A leucine on the C-terminal tail of menaquinone-dependent protoporphyrinogen oxidase from Methanofollis sits at the heart of this binding site. The starting nanobody surrounds it with side chains from its framework and its binding loops, CDR1, CDR2 and CDR3.

Target sequence: MTERILVAYASRYGSTEEIARVIADEIRDRGYEVDCINVMEVEDVTPYAAVVAGSPIYMGKWLPEAVDLAKHFRVELNERPLAAFAVGYSMKEESDLIRKSARASMNELRMYVHPQTEGTFAGKFDPEGMSTSDLQIMKMARAAPGDARDWTAIRNWARALPSVLFTLEEQA

Starting nanobody: QLQLVESGGGLVQAGGSMRLSCAASGTSSIGIMGWHRQAPGKQRELVAKIAVGFTSYDDSVKGRFTISRDNTKNTVYLQMNSLKVEDTAVYYCAARPLYDYKTVYWGQGTQVTVSS

The two are predicted to dock like this:
């Protein structure tokens, strides 16, 4: 029997979805069965030994549909290990304040569930395909287009997930 | 406050069987439970662990030991068959609650002695 892990993500423009799929691939490479499913399409979490939930950060918060996953499956998610990650383009700047803000984006999630580990990753800003309102927000923030994703950091975080989620040892 | 109480240890001849029990009290949100053991002069090592949809065993006990959990009693069991002298150790129940993921809670330990 191979343990099954759910990678559940919210995404508006695909950047977070791509990160979720790389995370899923790294976990599969460690010998697990992994489903990578948009949070709005998740119907049941009970088949999974662990869940990884992720969202982009909009206005300092996870997307509502990502938090709704935790609300809807609160009981089940409190029966199994959970990891969480947040993706924000502002994370391309390496500062303690920005990292703290990115972790704060998961405050509402922590009201319902207990992530065993949390990742914060820089995202991508590609103005092509974005809504006019989202582009205005990025313009007011003076954000320049770019892809700040650190795939090495993402893969390293993902490779450690099974040991962190399933350990019965104290963590430093 | 999570508390763990082991029972079931003792003396057994090689080739015999023994069942350990560990009852947890003080919370219902326990994600992972299991057993470690410490032989004289050796470091504590993981024996087996169990969570929803997941069990894992040290290679030295695979096929001989079985971990199980009764969620209605919040109790984990370790069935030890085909015991060897090398299995002699203090066996510790351990639990890692989801709400305090950095902390592992430990029982006081129960001695298992396998005589030849």
């Amino acid at each position: 029997m191979t343990e099954r892990i759910l990678v559940a993500y919210a995404s508006r423009y695909g950047s977070t979805e791509e990160i979720a799929r790389v995370i899923a691939d790294e976990i599969r490479d460690r010998g697990y069965e992994v489903d990578c499913i948009n949070v709005m399409e998740v119907e049941d979490v009970t088949p999974y030994a662990a869940v990884v939930a992720g969202s982009p950060i909009y206005m300092g918060k996870w997307l509502p549909e990502a938090v709704d996953l935790a609300k809807h499956f609160r009981v089940e998610l409190n029966e199994r290990p959970l990891a969480a990650f947040a993706v924000g383009y502002s994370m391309k700047e390496e500062s303690d304040l920005i990292r703290k803000s990115a972790r704060a984006s998961m405050n509402e999630l922590r009201m319902y569930v207990h992530p065993q580990t949390e990742g914060t990753f820089a995202g991508k800003f590609d103005p092509e395909g974005m809504s006019t309102s989202d582009l205005q927000i990025m313009k007011m923030a003076r954000a320049a287009p770019g892809d700040a994703r650190d795939w090495t950091a993402i893969r390293n975080w993902a490779r450690a997930l099974p040991s962190v989620l399933f350990t019965l040892e104290e963590q430093a | 406050q999570l508390q763990l109480v082991e029972s079931g240890g003792g003396l057994v001849q090689a080739g015999g069987s023994m069942r350990l029990s560990c009852a947890a009290s003080g919370t219902s949100s326990i994600g992972i439970m299991g057993w470690h053991r410490q032989a004289p002069g050796k470091q504590r090592e993981l024996v087996a662990k169990i969570a929803v949809g997941f069990t894992s065993y040290d290679d030295s006990v695979k096929g001989r030991f079985t971990i199980s959990r009764d969620n209605t009693k919040n109790t984990v069991y370790l069935q030890m068959n085909s015991l060897k002298v090398e299995d002699t150790a203090v066996y510790y129940c351990a639990a890692r609650p989801l709400y305090d993921y950095k902390t592992v809670y430990w029982g006081q330990g129960t001695q298992v002695t396998v005589s030849s």

Every structure here is a computed model, and every outcome a prediction rather than a measurement. Each variant changes the parent sequence, meaning the best nanobody so far.

R96S shortens a CDR3 arginine that hydrogen-bonds to the target backbone at Val164 and Thr167, just before that central leucine, Leu168. Predicted binding is far weaker. The nanobody has no reliable placement, probably because serine cannot reach the backbone that arginine holds.

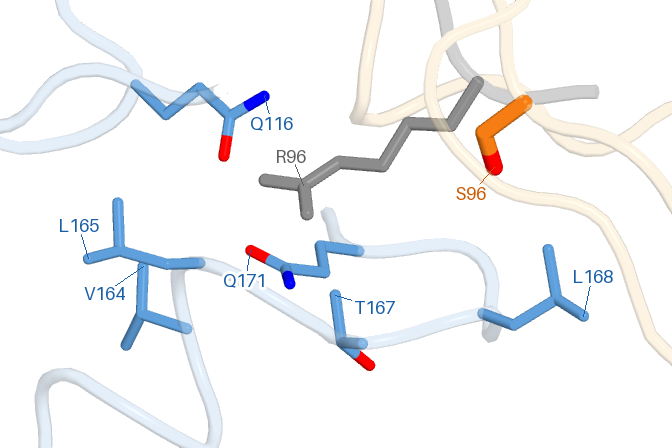
R96S near target Val164 and Thr167, with the old side chain gray, the new one orange and target residues blue. These views use one predicted model apiece and draw its polar contacts as dashes; a bond that most other predictions lack is treated as absent in the text.

F54H+R96T replaces the same arginine along with CDR2's Phe54, which rests against target Glu3 and Phe166. The variant scores far below the parent sequence, and its position is uncertain. Threonine may share serine's short reach, though the histidine could also contribute.

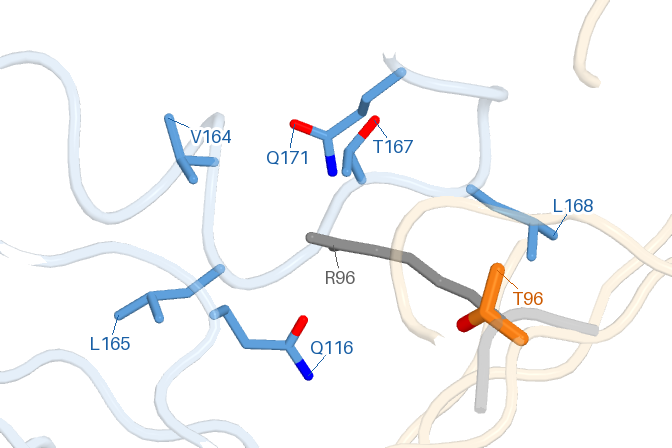
R96T beside target Val164, Thr167 and Leu168.

V104L lengthens a CDR3 side chain lying against target Glu169 and Glu170. It ranks better and becomes the parent sequence. Leucine keeps those neighbors and also reaches target Leu168, likely improving the hydrophobic enclosure. Elsewhere, binder Ser29 gains a hydrogen bond to target Asn78's backbone, while binder His36 loses its bond to Glu169.

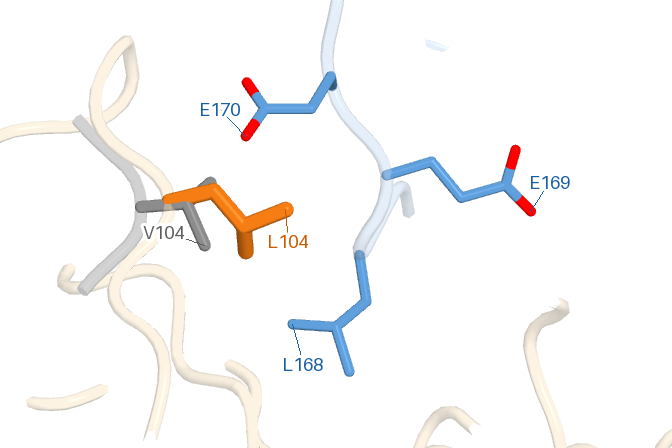
V104L with target Leu168, Glu169 and Glu170.

I32L+V52D alters CDR1's Ile32, which touches target Phe166 and Leu168, and CDR2's Val52, which started beside target Glu79. The pair is predicted to destabilize the complex greatly. No dependable arrangement emerges; repulsion between aspartate and Glu79 is plausible, but so is a poor fit for leucine.

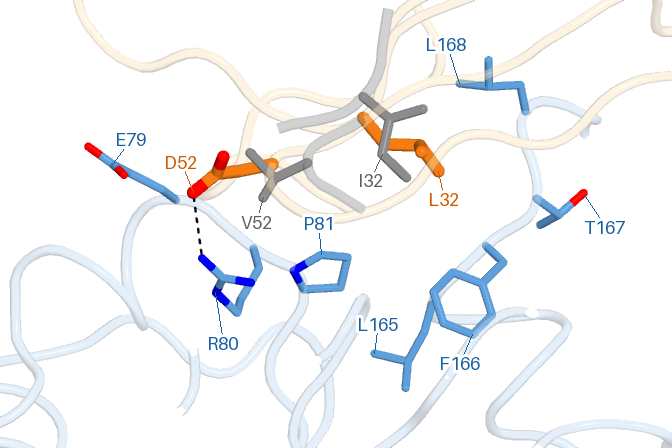
I32L+V52D among target Glu79, Arg80, Phe166 and Leu168.

V52E changes only that valine near target Glu79. It ranks far worse, with no convincing docked structure. This patch seems to reject acidic side chains, perhaps through repulsion or the cost of burying a charge.

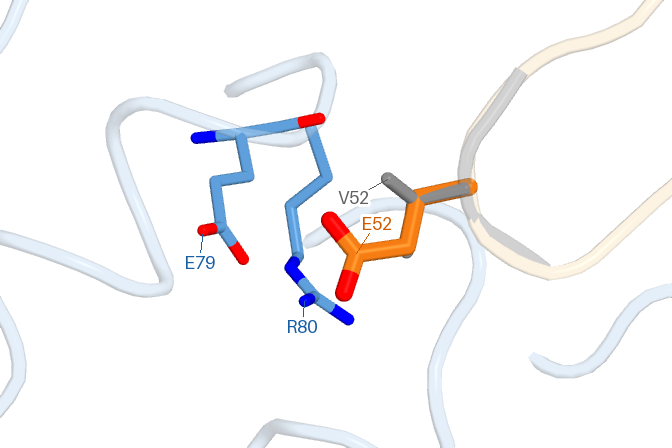
V52E overlaid on the parent's pose, beside target Glu79 and Arg80.

R96Y puts a ring in place of the arginine, which now bonds to target Val164's backbone and leans on Thr167. Predicted binding is much weaker. Tyrosine lies along target Thr167 to Glu169 and bonds to Glu169's backbone, but the Val164 bond disappears, as do the nanobody's bonds from Ser29 and Leu98. Bulk apparently cannot replace arginine's flexible, positively charged hydrogen-bond donor.

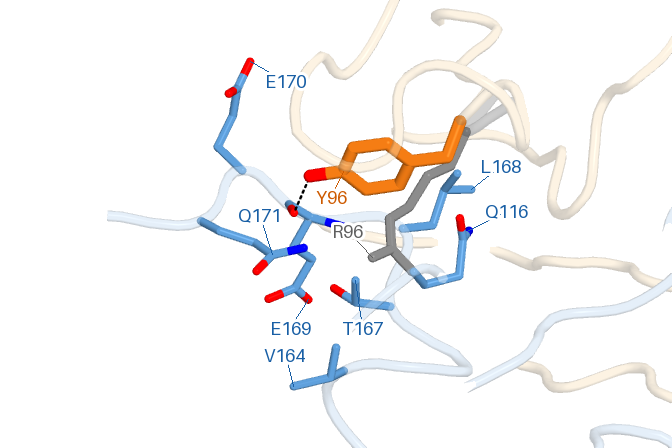
R96Y with target Val164, Thr167, Leu168 and Glu169.

S29D+M33R+G53I replaces the serine bonded to target Asn78, a methionine grazing target Leu168 and a glycine grazing target Ala49. The variant scores far below the parent sequence. Its placement is unresolved, so contacts cannot tell us whether the new charges or the added bulk are responsible.

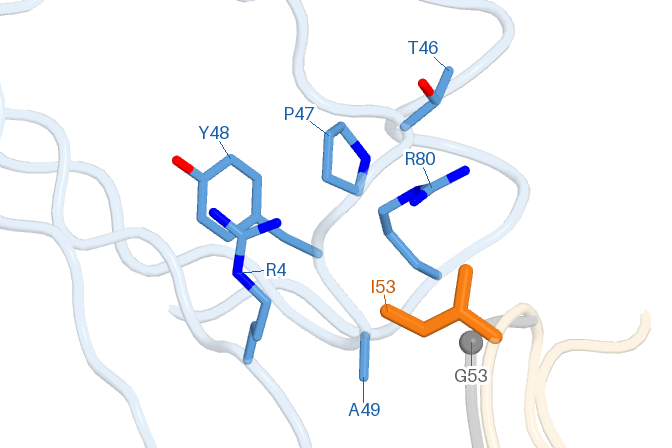
G53I overlaid on the parent's pose, near target Pro47, Tyr48 and Ala49.

S28G+Y99R changes a CDR1 serine with no lasting target contact and a CDR3 tyrosine resting on target His114. Predicted binding is about the same, and the parent sequence stays. The new arginine hydrogen-bonds to His114, and binder Tyr101 gains bonds to the target backbone, while binder Arg96 switches from target Val164 to Glu169. The added bonds may merely replace bonds to water.

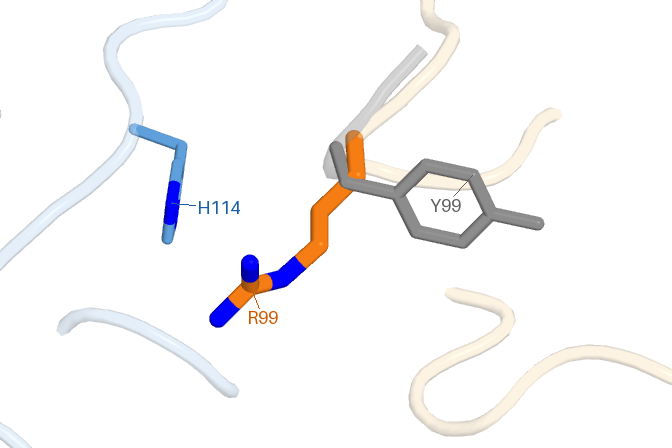
Y99R next to target His114.

G34I+R96M+L104H works around the target's tail, where binder Gly34 skims Leu168, binder Arg96 holds Val164's backbone and binder Leu104 covers Leu168 to Glu170. It ranks far worse and yields no trustworthy complex. Methionine lacks arginine's hydrogen-bond donors, which fits the earlier losses, although either other change could hurt too.

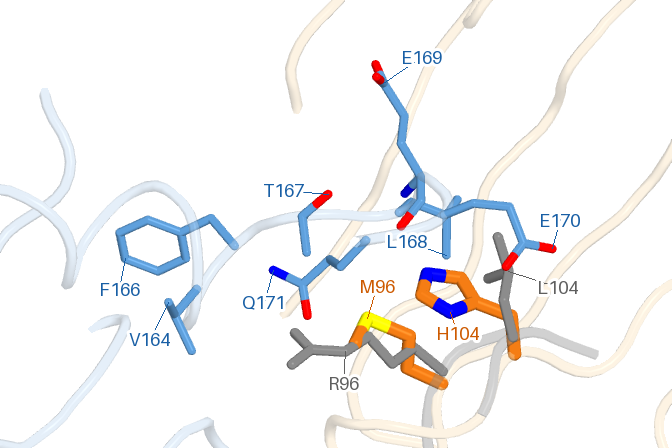
R96M+L104H overlaid on the parent's pose, with target Val164 and Thr167 to Glu170.

A51V+G53H+Y101F enlarges two CDR2 residues with little or no target contact and removes the hydroxyl from CDR3's Tyr101, which bonds to target Gln116's backbone. The combination is predicted to stabilize the complex, and all three changes carry forward. Val51 now meets target Pro81 and Phe166, Phe101 sits against target Pro81, Gln116 and Leu165, and His53 only brushes the surface. Binder Phe54 leaves Phe166 and picks up the target's N-terminus. Better hydrophobic coverage around Pro81 is a likely explanation.

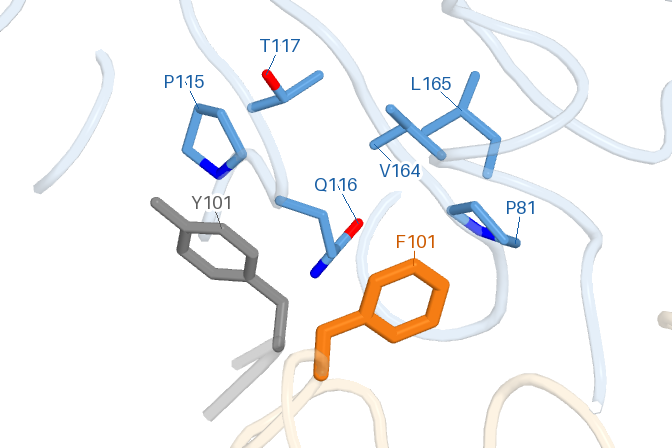
Y101F among target Pro81, Gln116 and Leu165.

S29E+I32L revisits the serine bonded to target Asn78 and the isoleucine against target Phe166 and Leu168. Predicted binding is weaker. Glutamate touches Asn78 without the hydrogen bond, while leucine keeps Phe166 but trades Leu168 for target Pro81 and Thr167. Either loss could explain the drop.

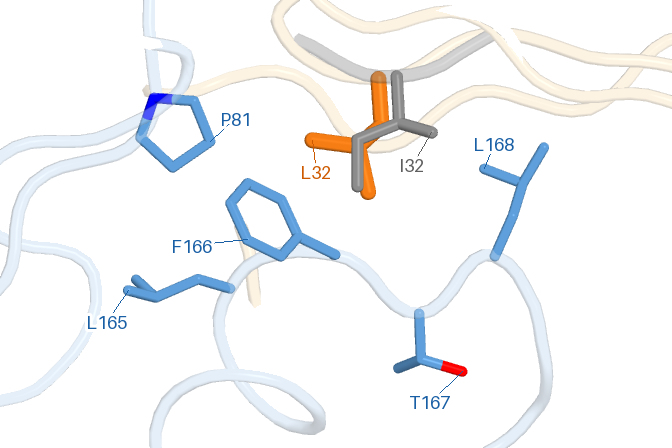
I32L with target Pro81, Phe166, Thr167 and Leu168.

F54Y adds a hydroxyl to the ring nestled between target Met1 to Arg4 and Pro47 to Ala49. It scores about level with the parent sequence and is not kept. Tyrosine bonds to Pro47's backbone but loses packing against Arg4, Pro47 and Tyr48, so the effects may cancel.

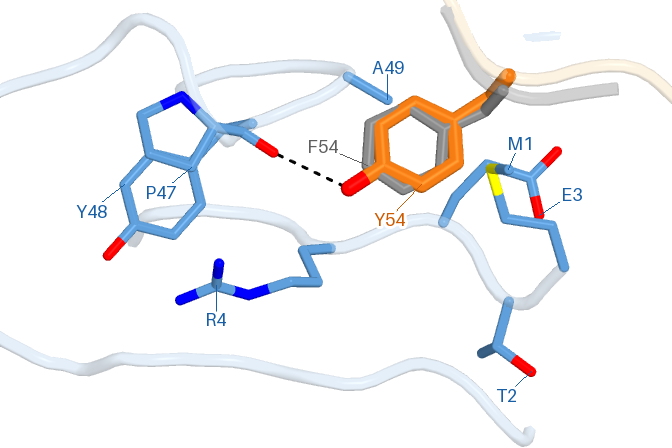
F54Y beside target Met1 to Arg4 and Pro47 to Ala49.

L98W enlarges a CDR3 leucine that lies on target Glu79, Arg80 and Pro81 and bonds through its own backbone to target Gln116. The variant ranks far worse. Tryptophan finds a bond to target Asn78's backbone but loses Gln116, and binder Phe54 sheds some packing. The large ring probably nudges the nanobody out of position.

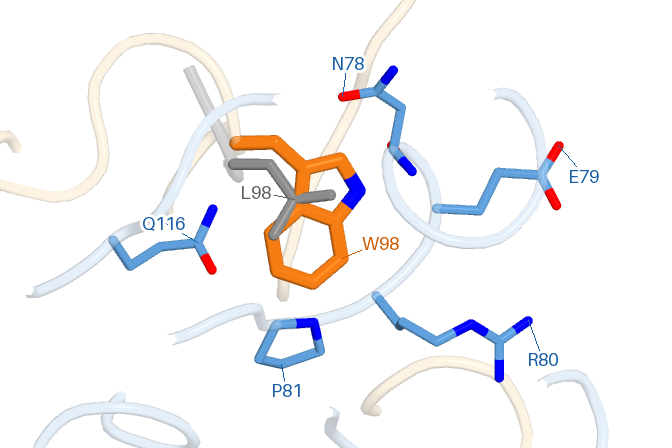
L98W with target Asn78 to Pro81 and Gln116.

V52A+H53G+F101Y trims the valine now touching target Arg80 and reverts both the loosely engaged histidine and the phenylalanine against target Pro81, Gln116 and Leu165. Predicted binding is essentially unchanged, so the parent sequence stands. Alanine still reaches Arg80, and tyrosine keeps the ring's neighbors while bonding to Leu165's backbone. This hints that the retained binder Val51 matters to the earlier gain, though it is not tested alone.

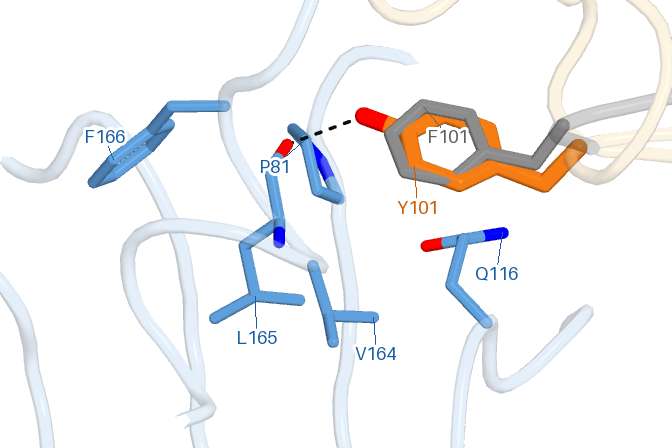
F101Y near target Pro81, Gln116 and Leu165.

G31L+Y99R gives a side chain to a CDR1 glycine with no regular target partner and replaces the tyrosine that now just skims target His114. It scores above the parent sequence and takes its place. Leu31 settles against target Glu79, Arg80, Pro81 and Gln116, and Arg99 hydrogen-bonds to His114. Binder Leu98 shifts its contacts to target Asn78 and His114. Since Y99R made little difference alongside S28G, the leucine's packing may be the main benefit, but the two could cooperate.

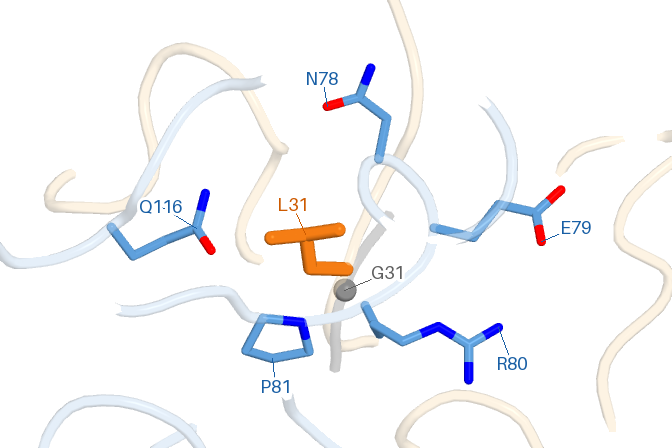
G31L among target Glu79, Arg80, Pro81 and Gln116.

F54Y+R99L+L104F changes the ring at the target's N-terminus, the arginine bonded to target His114 and the leucine over target Leu168 to Glu170. It ranks about the same and is set aside. Tyrosine again bonds to target Pro47's backbone, leucine touches His114 without a bond, and phenylalanine covers the same tail residues. These positions seem tolerant as long as packing survives.

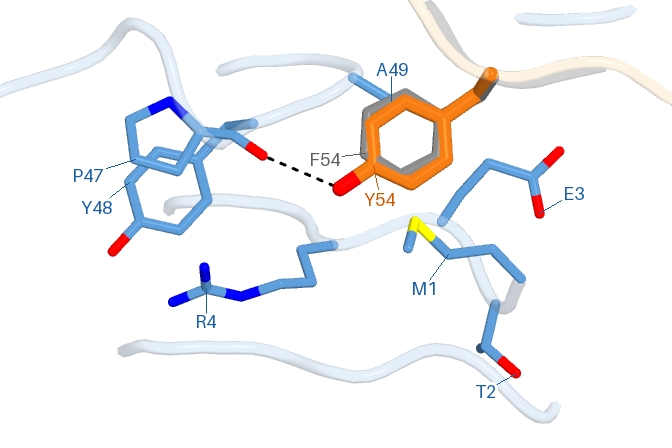
F54Y with target Met1, Glu3, Pro47 and Ala49.

M33L+G34I alters adjacent CDR1 residues that lightly touch target Leu168. Predicted binding is far weaker, and the model cannot place the nanobody reliably. Both variants containing G34I fare badly, suggesting crowding near Leu168, although neither isolates that change.

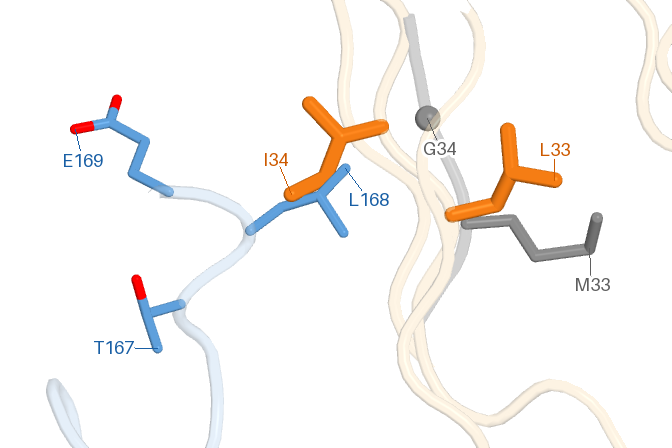
M33L+G34I overlaid on the parent's pose, near target Thr167, Leu168 and Glu169.

The best design is therefore G31L+A51V+G53H+Y99R+Y101F+V104L, which ranks far better than the starting nanobody and has a confidently modeled interface.

Final sequence: QLQLVESGGGLVQAGGSMRLSCAASGTSSILIMGWHRQAPGKQRELVAKIVVHFTSYDDSVKGRFTISRDNTKNTVYLQMNSLKVEDTAVYYCAARPLRDFKTLYWGQGTQVTVSS

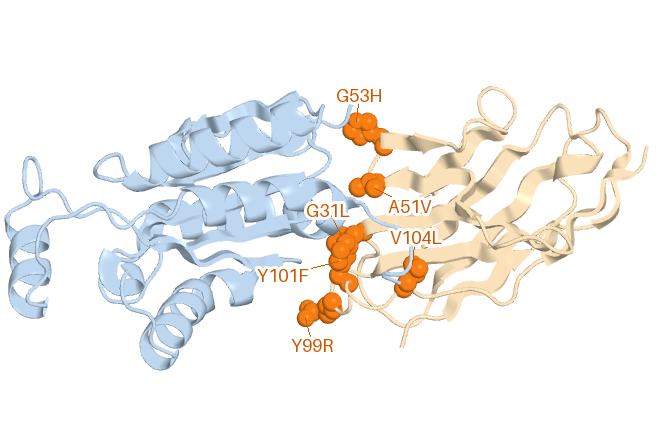
The whole final complex, with the target pale blue, the binder pale orange and side chains that differ from the start as orange spheres.

The predictions favor a binder that encloses target Leu168, here using Ile32, His36, Leu46, Lys49, Ala94 and a hydrophobic side chain larger than valine at 104. Binder Lys49 and Arg96 hydrogen-bond to the nearby target backbone, and every variant replacing that arginine ranks far worse. Around target Pro81, Gln116 and Phe166, the models prefer nonpolar coverage from binder Leu31, Val51 and an aromatic ring at 101, with Leu98 keeping its backbone bond to Gln116. Binder position 54 accepts phenylalanine or tyrosine, and 99 appears tolerant of several side chains that reach target His114.

The predictions argue against acidic residues at binder position 52 and tryptophan at 98. Less certainly, because these changes only appear alongside others, they also disfavor bulk at 34, leucine at 32 and acidic residues at 29.